Researcher: The target is a carrier domain-containing protein from Actinomycetes, possibly just one domain of it.

Target sequence: MITETAFIQIVRDELALPLAETDLENDFDKVVSWDSLHLLRLIAAVEKETGKRVSVGKLLSERSLRGIYTLLAA

Starting antibody Fv: VH: EVQLVESGGGLIQPGGSLRLSCAASGLTVSGNEMSWVRQAPGKGLEWVSVIGRSGSTLYADSVKGRFTISRDNSKNTLYLQMNSLRAEDTAVYYCARNYLHLDSWGQGTLVTVSS VL: DIQMTQSPSSLSASVGDRVTITCQASQDTVSIFNWYQQKPGKAPKLLIYDASKLHTGVPSRFSGSGSGTDFTFTISSLQPEDIATYYCQQSNEYGMTFGQGTRLEIK

Modelled complex:
Amino acid sequence: MITETAFIQIVRDELALPLAETDLENDFDKVVSWDSLHLLRLIAAVEKETGKRVSVGKLLSERSLRGIYTLLAA
Amino acid sequence: EVQLVESGGGLIQPGGSLRLSCAASGLTVSGNEMSWVRQAPGKGLEWVSVIGRSGSTLYADSVKGRFTISRDNSKNTLYLQMNSLRAEDTAVYYCARNYLHLDSWGQGTLVTVSS
Amino acid sequence: DIQMTQSPSSLSASVGDRVTITCQASQDTVSIFNWYQQKPGKAPKLLIYDASKLHTGVPSRFSGSGSGTDFTFTISSLQPEDIATYYCQQSNEYGMTFGQGTRLEIK
Repeated sequence: MITETAFIQIVRDELALPLAETDLENDFDKVVSWDSLHLLRLIAAVEKETGKRVSVGKLLSERSLRGIYTLLAA
Repeated sequence: EVQLVESGGGLIQPGGSLRLSCAASGLTVSGNEMSWVRQAPGKGLEWVSVIGRSGSTLYADSVKGRFTISRDNSKNTLYLQMNSLRAEDTAVYYCARNYLHLDSWGQGTLVTVSS
Repeated sequence: DIQMTQSPSSLSASVGDRVTITCQASQDTVSIFNWYQQKPGKAPKLLIYDASKLHTGVPSRFSGSGSGTDFTFTISSLQPEDIATYYCQQSNEYGMTFGQGTRLEIK
């Protein structure tokens, strides 16, 4: 199970995104630099850290980084 | 309704340069990921490039270093600058919306690279 | 570098037939998988995204399934307007790749 701290570090390090703590709750439309390449790179990094395959399809409906983290931590 | 209209195709010699345009309506180019896909006559589809909402880009290996995807948000237009053209670049070039799946396509513009 | 291989390359079937096309990825690195239809002289159209989800306005006779490296596209009852070439396509963090296409003809 990935922790919130580890998840935040992956977003900052692997995606080169300047992440404020409030950005986890923001709708992706408010995160001007977010796109599907960021999602795919995030998934690849999480798979490397956890050793578990991640379904892109389930994550496509999530509108925030909080939502993505919640699915990954379940 | 989303409409994508490509232009700028034509006949060019090997080694030449050409810039394709894709005029969009019903969506904003800046608010969407936008891709170029090409199809050589009688052949299958080949992805060329994508530009994301952030402005980050990705290219197929066959065009990397020769082609540049860009956009002009004030004109709502996507571009593909093609340099050092080769005969194998001959194709119909489509612009399309998105990257994960291409859910809107233009009609295409033909680029012929021939000596 | 992921390759997508469709089978068959072409097929001929009668109206009302069940048609099946398969697509195999060379590596288990597909992040999302889709199917397109291209009629002669026209741009491709998205039919199915994320392996099995129908794109808006696509008739229910079209369906898709599969995961990992093996994906299947089905037309449950072939119609005359289904004459086209069908393409599978994957996207991952390195790029997008299409299969070579399957030409579908109607007898």

Where is the site?

Modeller: It spans helical target residues, including Ser36, Leu37, Leu40 and Gly57, and loop residues such as Asp35 and Ser55. Numbering is sequential along each chain; binder residues are marked VH or VL, and unmarked ones are the target's. All structures and binding effects here are computed, not measured.

Researcher: The starting design is our reference until a swap beats it. VH Glu33, in CDR-H1, hydrogen-bonds to Ser36 and presses against the like-charged Asp35. Would VH E33D hold the target more firmly?

Modeller: Yes, the prediction is a firmer hold, making this the reference. Aspartate keeps the Ser36 bonds and, though still near Asp35, stops pressing on it. The shorter acid probably eases crowding.

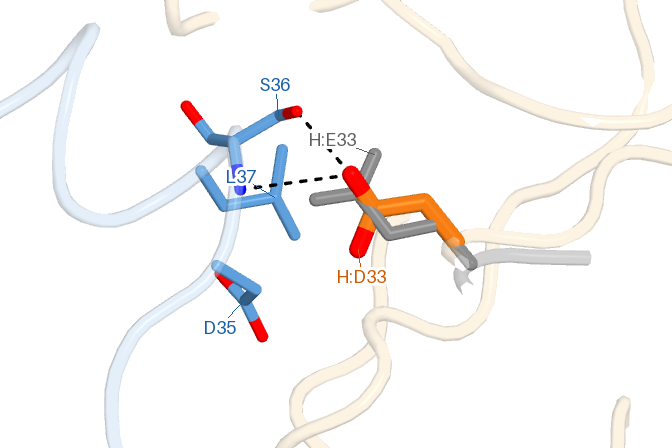
VH E33D beside target Asp35 and Ser36, with the old side chain gray, the new one orange and target residues blue. In every panel, a dashed line is a polar contact in that particular model; the text counts only contacts that most of the models share.

Researcher: VH Gly52, in CDR-H2, grazes Asp35, and VL Glu93, in CDR-L3, rests on Leu40. Does VH G52L/VL E93M enhance affinity?

Modeller: No, predicted affinity is comparable, so neither is kept. The leucine reaches Asp35 and Leu37, and the methionine adds Arg41, but VH Val50 loses Leu37. Gains and losses may cancel.

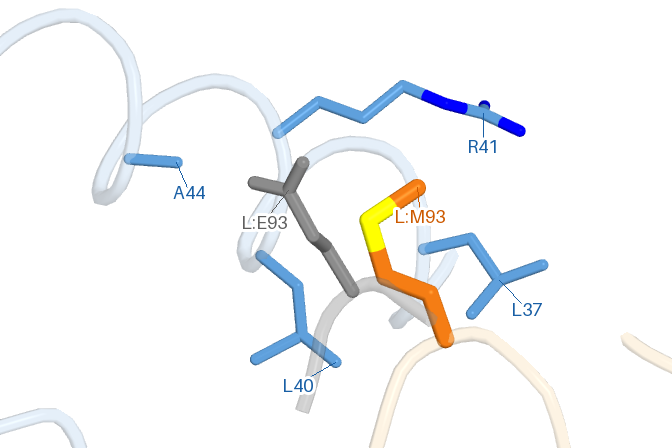
VL E93M with target Leu40 and Arg41.

Researcher: VH Arg53 touches Asp35 and hydrogen-bonds to the backbone of Phe28, Val31 and Trp34. Does VH R53G gain or lose affinity?

Modeller: Neither; computed affinity is conserved, and the reference stays. Glycine gives up all those bonds, so they may be worth less than they look.

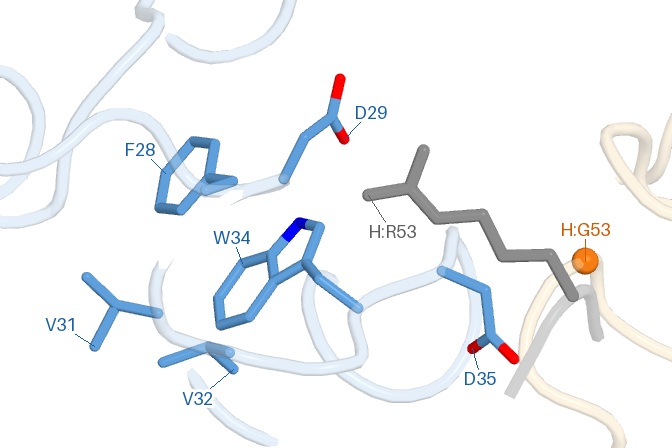
VH R53G near target Phe28, Val31 and Trp34.

Researcher: VH Val50 lies against Leu37. Would VH V50L tighten the hold?

Modeller: No, the modelled hold is about the same, and valine stays. Leucine meets Leu37 too, while VH Tyr99 loses it, so the extra bulk seems only to redistribute contact.

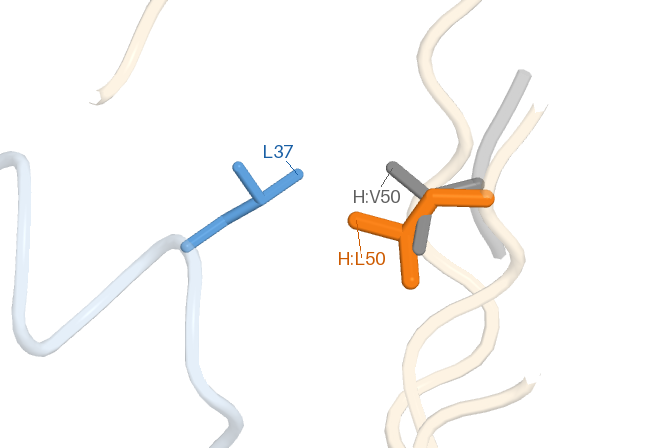
VH V50L beside target Leu37.

Researcher: VH Ser54 nestles against Ser33 and hydrogen-bonds to Asp35. Is affinity enhanced with VH S54F?

Modeller: No, it is predicted to diminish. Phenylalanine touches Ser33 and Trp34 but loses the Asp35 bonds. A ring probably cannot replace a small hydroxyl donor beside that carboxylate.

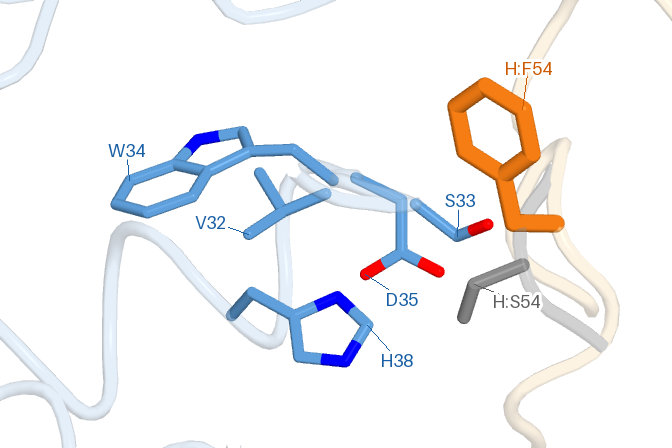
VH S54F with target Ser33, Trp34 and Asp35.

Researcher: Back to VL Glu93, on Leu40. Is VL E93L a gain or a loss?

Modeller: Neither, by prediction, so the reference is unchanged. Leucine contacts Leu40 and Arg41; the position apparently tolerates either an acid or a hydrophobe.

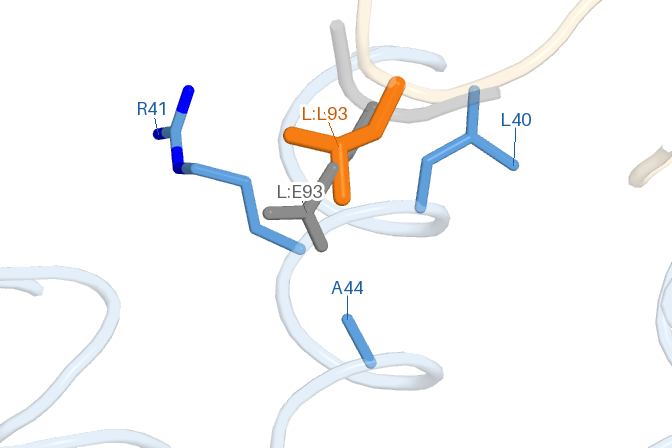
VL E93L with target Leu40 and Arg41.

Researcher: VL Lys53, in CDR-L2, only brushes Gly57. Would VL K53L/E93L, again replacing the glutamate on Leu40, hold more firmly?

Modeller: Yes, the computed hold is firmer, and both swaps enter the reference. VL Leu93 meets Leu40 and Arg41. VL Leu53 makes no stable contact, but VL Asp50 gains hydrogen bonds to Ser55 and the Gly57 backbone. Since E93L alone was neutral, K53L seems to matter, alone or in combination, perhaps by freeing that aspartate from a neighbouring positive charge.

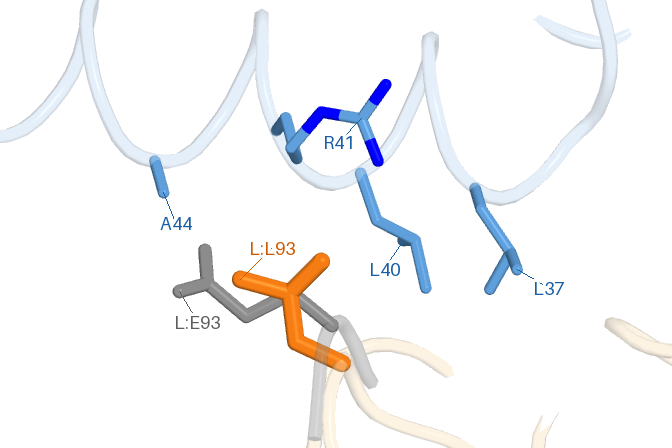
VL E93L, one of the paired swaps, with target Leu40 and Arg41.

Researcher: VH His101, in CDR-H3, skims Leu60. Does VH H101P improve affinity?

Modeller: No, modelled affinity falls. Proline skims Leu60 too, and its neighbours gain contacts, so contacts don't explain the loss. Proline may constrain the loop unfavourably.

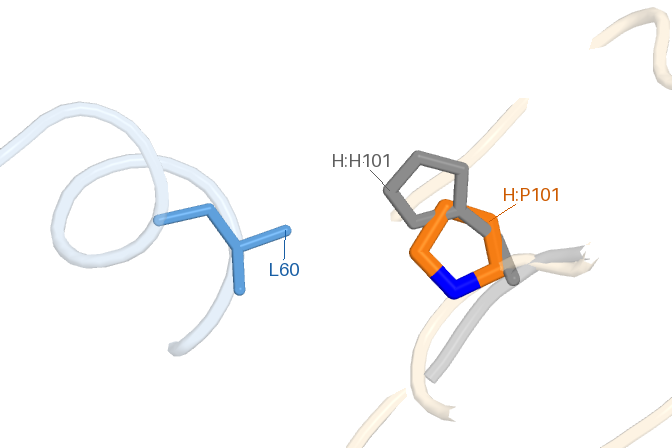
VH H101P near target Leu60.

Researcher: VH Leu100 sits against Ser36 and Leu40. Which way does VH L100F move affinity?

Modeller: It loses a great deal in the prediction. Phenylalanine additionally reaches Leu39, Val56 and Leu60, while VL Tyr49 loses Leu60. The ring may be too bulky here, despite touching more.

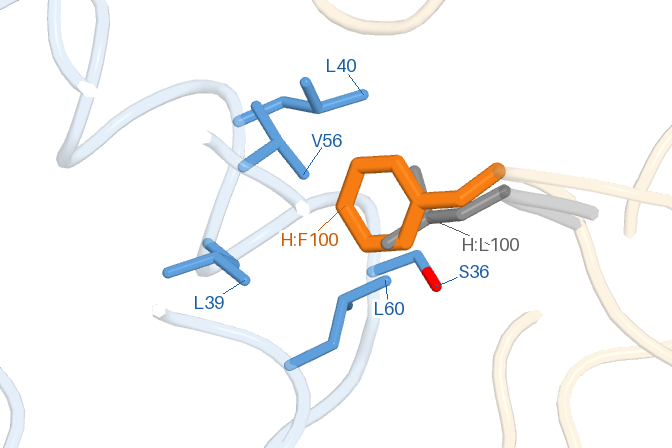
VH L100F among target Ser36, Leu39, Leu40, Val56 and Leu60.

Researcher: VL Asp50 hydrogen-bonds to Ser55 and the Gly57 backbone. Would VL D50L strengthen the grip?

Modeller: No, the expected grip is weaker. Leucine touches Gly57 and Leu60 but forms neither bond, and hydrophobic contact apparently cannot compensate.

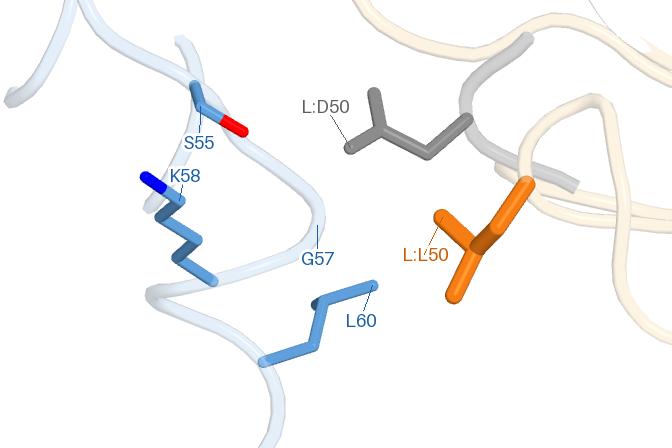
VL D50L with target Ser55, Gly57 and Leu60.

Researcher: VH Ser54 still bonds to Asp35. Does VH S54R enhance affinity?

Modeller: No, predicted affinity drops sharply. Arginine lies against Ser33 and His38, forming no salt bridge with Asp35 and losing serine's bonds. As with phenylalanine, size is the likely problem.

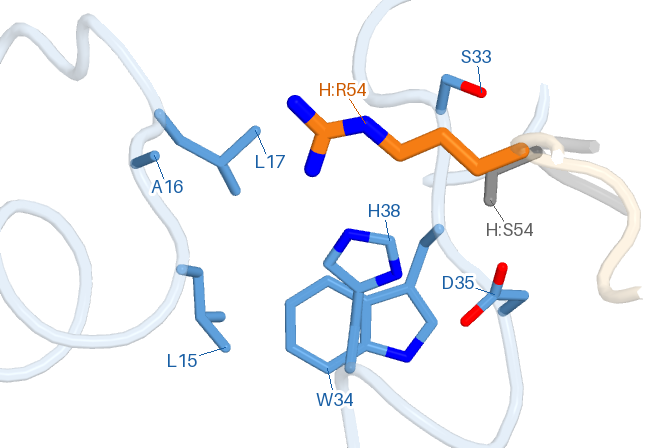
VH S54R with target Ser33, Asp35 and His38.

Researcher: VH Gly52 hardly meets Asp35. Does VH G52L on its own gain or lose affinity?

Modeller: It gains in the model and becomes the reference. Leucine packs against Asp35 and Leu37, plausibly filling a gap, and VH Asp33 is no longer close to Asp35. This swap was neutral alongside VL E93M in an earlier background, so context seems to matter.

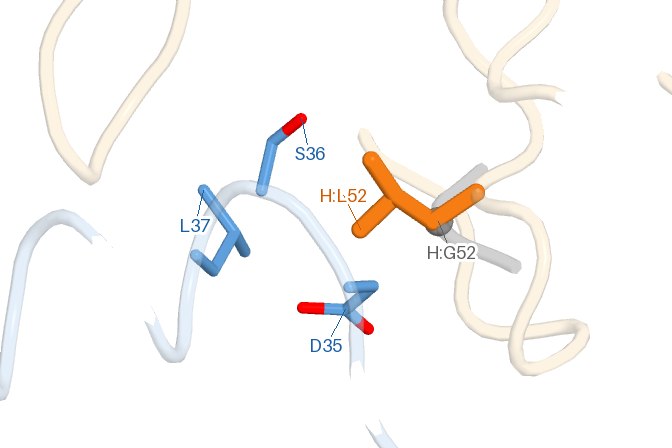
VH G52L with target Asp35 and Leu37.

Researcher: VH Arg53 bonds to the Phe28, Val31 and Trp34 backbone, and VL Leu53 now touches Gly57. Would VH R53K/VL L53I hold more firmly?

Modeller: No, less firmly, as predicted. Lysine keeps only the Phe28 bond, isoleucine still meets Gly57, and VL Asp28 loses its salt bridge to target Arg53. Neither swap can be singled out, especially as glycine was tolerated at VH 53.

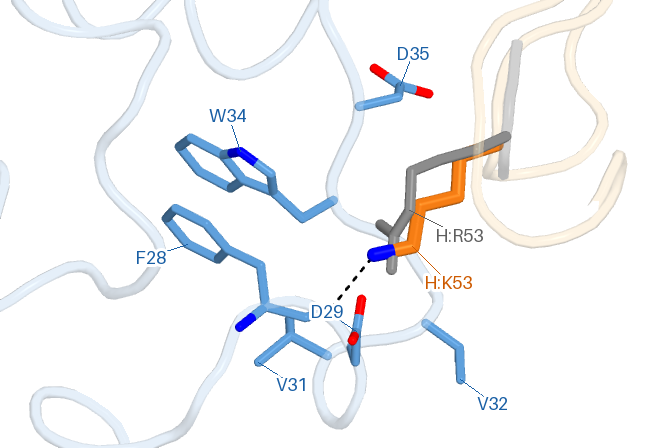
VH R53K near target Phe28, Val31 and Trp34.

Researcher: VL Leu93 now covers Leu37 and Leu40. Is affinity enhanced by VL L93M?

Modeller: No, computed affinity is comparable, and leucine stays. Methionine keeps both contacts and adds Arg41, suggesting the two hydrophobes are interchangeable here.

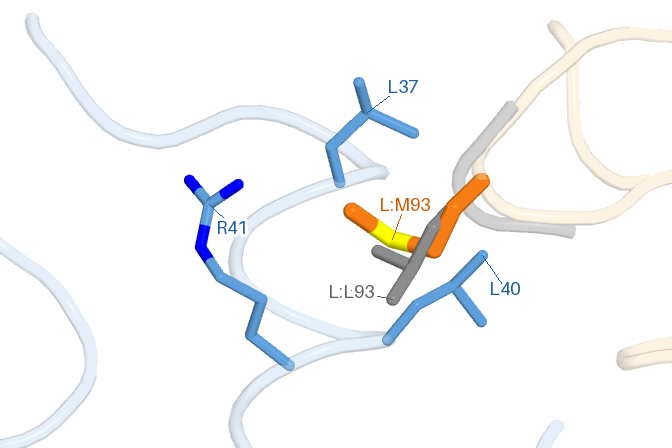
VL L93M with target Leu37, Leu40 and Arg41.

Researcher: VH Asp33 bonds to Ser36, and VL Leu93 rests on those two leucines. Does VH D33W/VL L93A gain or lose?

Modeller: It loses heavily in the prediction, and the binder cannot be placed reliably, so there are no contacts to interpret. Tryptophan may crowd Ser36, or alanine may leave a hollow; the pair doesn't tell us which.

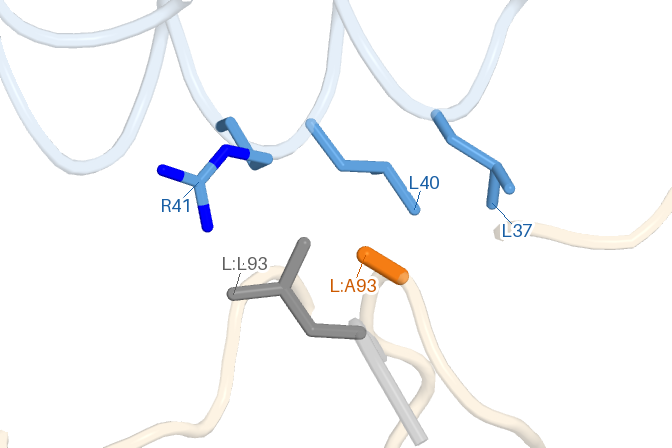
VL L93A with target Leu37, Leu40 and Arg41.

Researcher: VL Asp50 bonds to Ser55 and Gly57 and also touches Val56. Would VL D50E hold tighter?

Modeller: No, the modelled hold is much weaker. Glutamate touches Gly57 but loses both hydrogen bonds. The extra carbon probably misplaces the carboxylate.

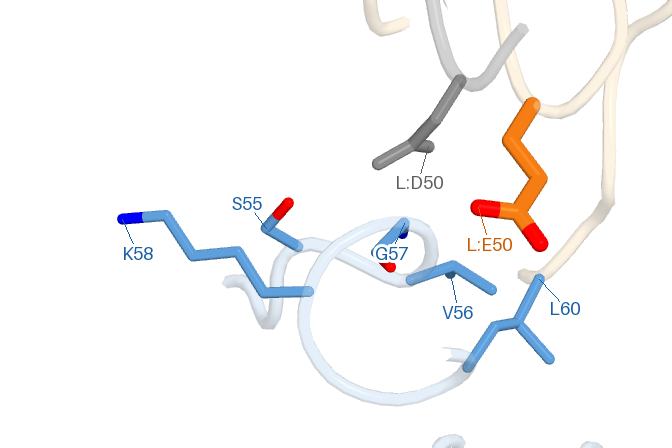
VL D50E with target Ser55, Val56 and Gly57.

Researcher: VL Ser31, in CDR-L1, just grazes Val56. Does VL S31R raise affinity?

Modeller: No, expected affinity is similar, and serine stays. Arginine reaches Leu40, but VL Asp28 loses its salt bridge and VL Val30 leaves Ile43 and Ala44, perhaps an even trade.

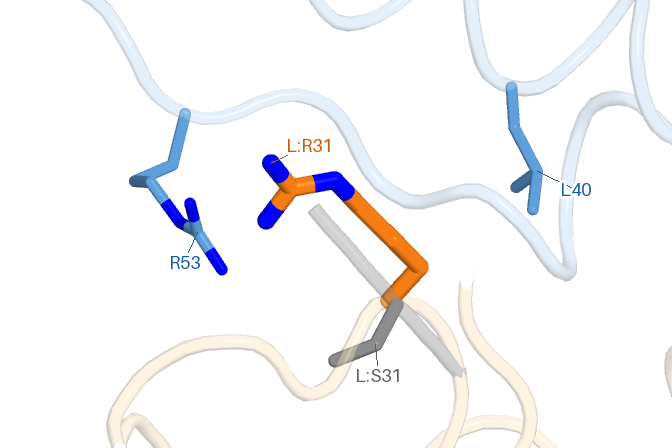
VL S31R near target Leu40 and Arg53.

Researcher: With VL Asp50 bonded to Ser55 and Gly57, is VL D50N a gain or a loss?

Modeller: A large predicted loss. Asparagine keeps both bonds and loses only the Val56 contact, which hardly explains the drop. Charge may matter, perhaps through nearby Lys58, though no salt bridge appears. Taken with leucine and glutamate, this suggests a need for both aspartate's charge and its length.

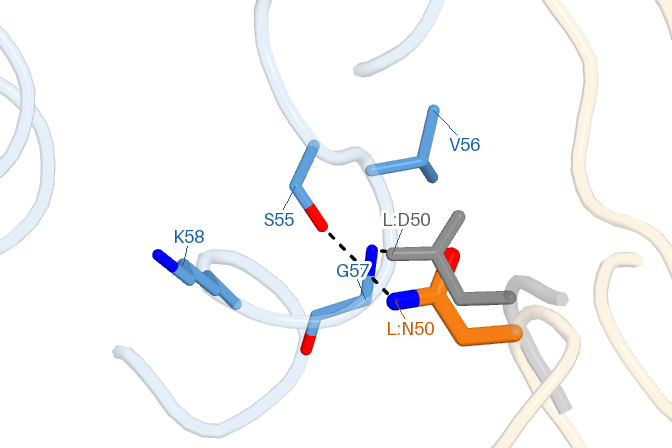
VL D50N with target Ser55, Gly57 and Lys58.

Researcher: Which design comes out best overall?

Modeller: The one carrying VH E33D/G52L and VL K53L/E93L. Its predicted binding is far better than the start's, with a confidently modelled interface.

Final sequence: VH: EVQLVESGGGLIQPGGSLRLSCAASGLTVSGNDMSWVRQAPGKGLEWVSVILRSGSTLYADSVKGRFTISRDNSKNTLYLQMNSLRAEDTAVYYCARNYLHLDSWGQGTLVTVSS VL: DIQMTQSPSSLSASVGDRVTITCQASQDTVSIFNWYQQKPGKAPKLLIYDASLLHTGVPSRFSGSGSGTDFTFTISSLQPEDIATYYCQQSNLYGMTFGQGTRLEIK

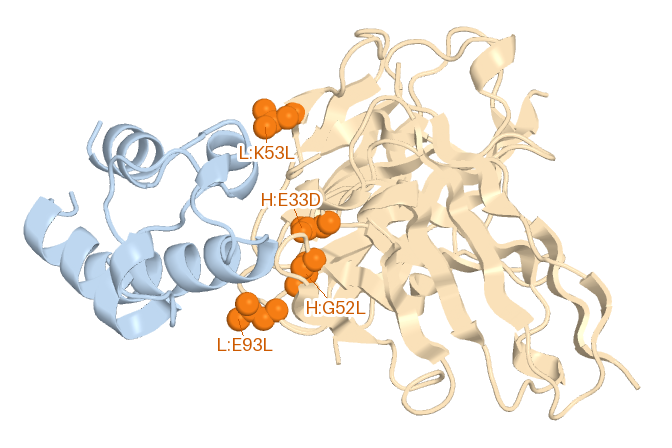
The final complex, with the target pale blue, the binder pale orange and side chains that differ from the start as orange spheres.

Researcher: What does this target want from a binder?

Modeller: The predictions favor short polar side chains at three anchors: VH Asp33 for Ser36, VH Ser54 for Asp35, and VL Asp50 for Ser55 and the Gly57 backbone. Around Leu37 and Leu40 they favor medium aliphatic residues: leucine at VH 52 and VH 100, and leucine or methionine at VL 93. Leucine is also preferred to lysine at VL 53, at least alongside VL Leu93.

They disfavor bulky residues at VH 54, phenylalanine at VH 100, proline at VH 101, and even conservative replacements of VL Asp50. Extra contacts alone are a poor guide: fit, length and charge appear to count for more.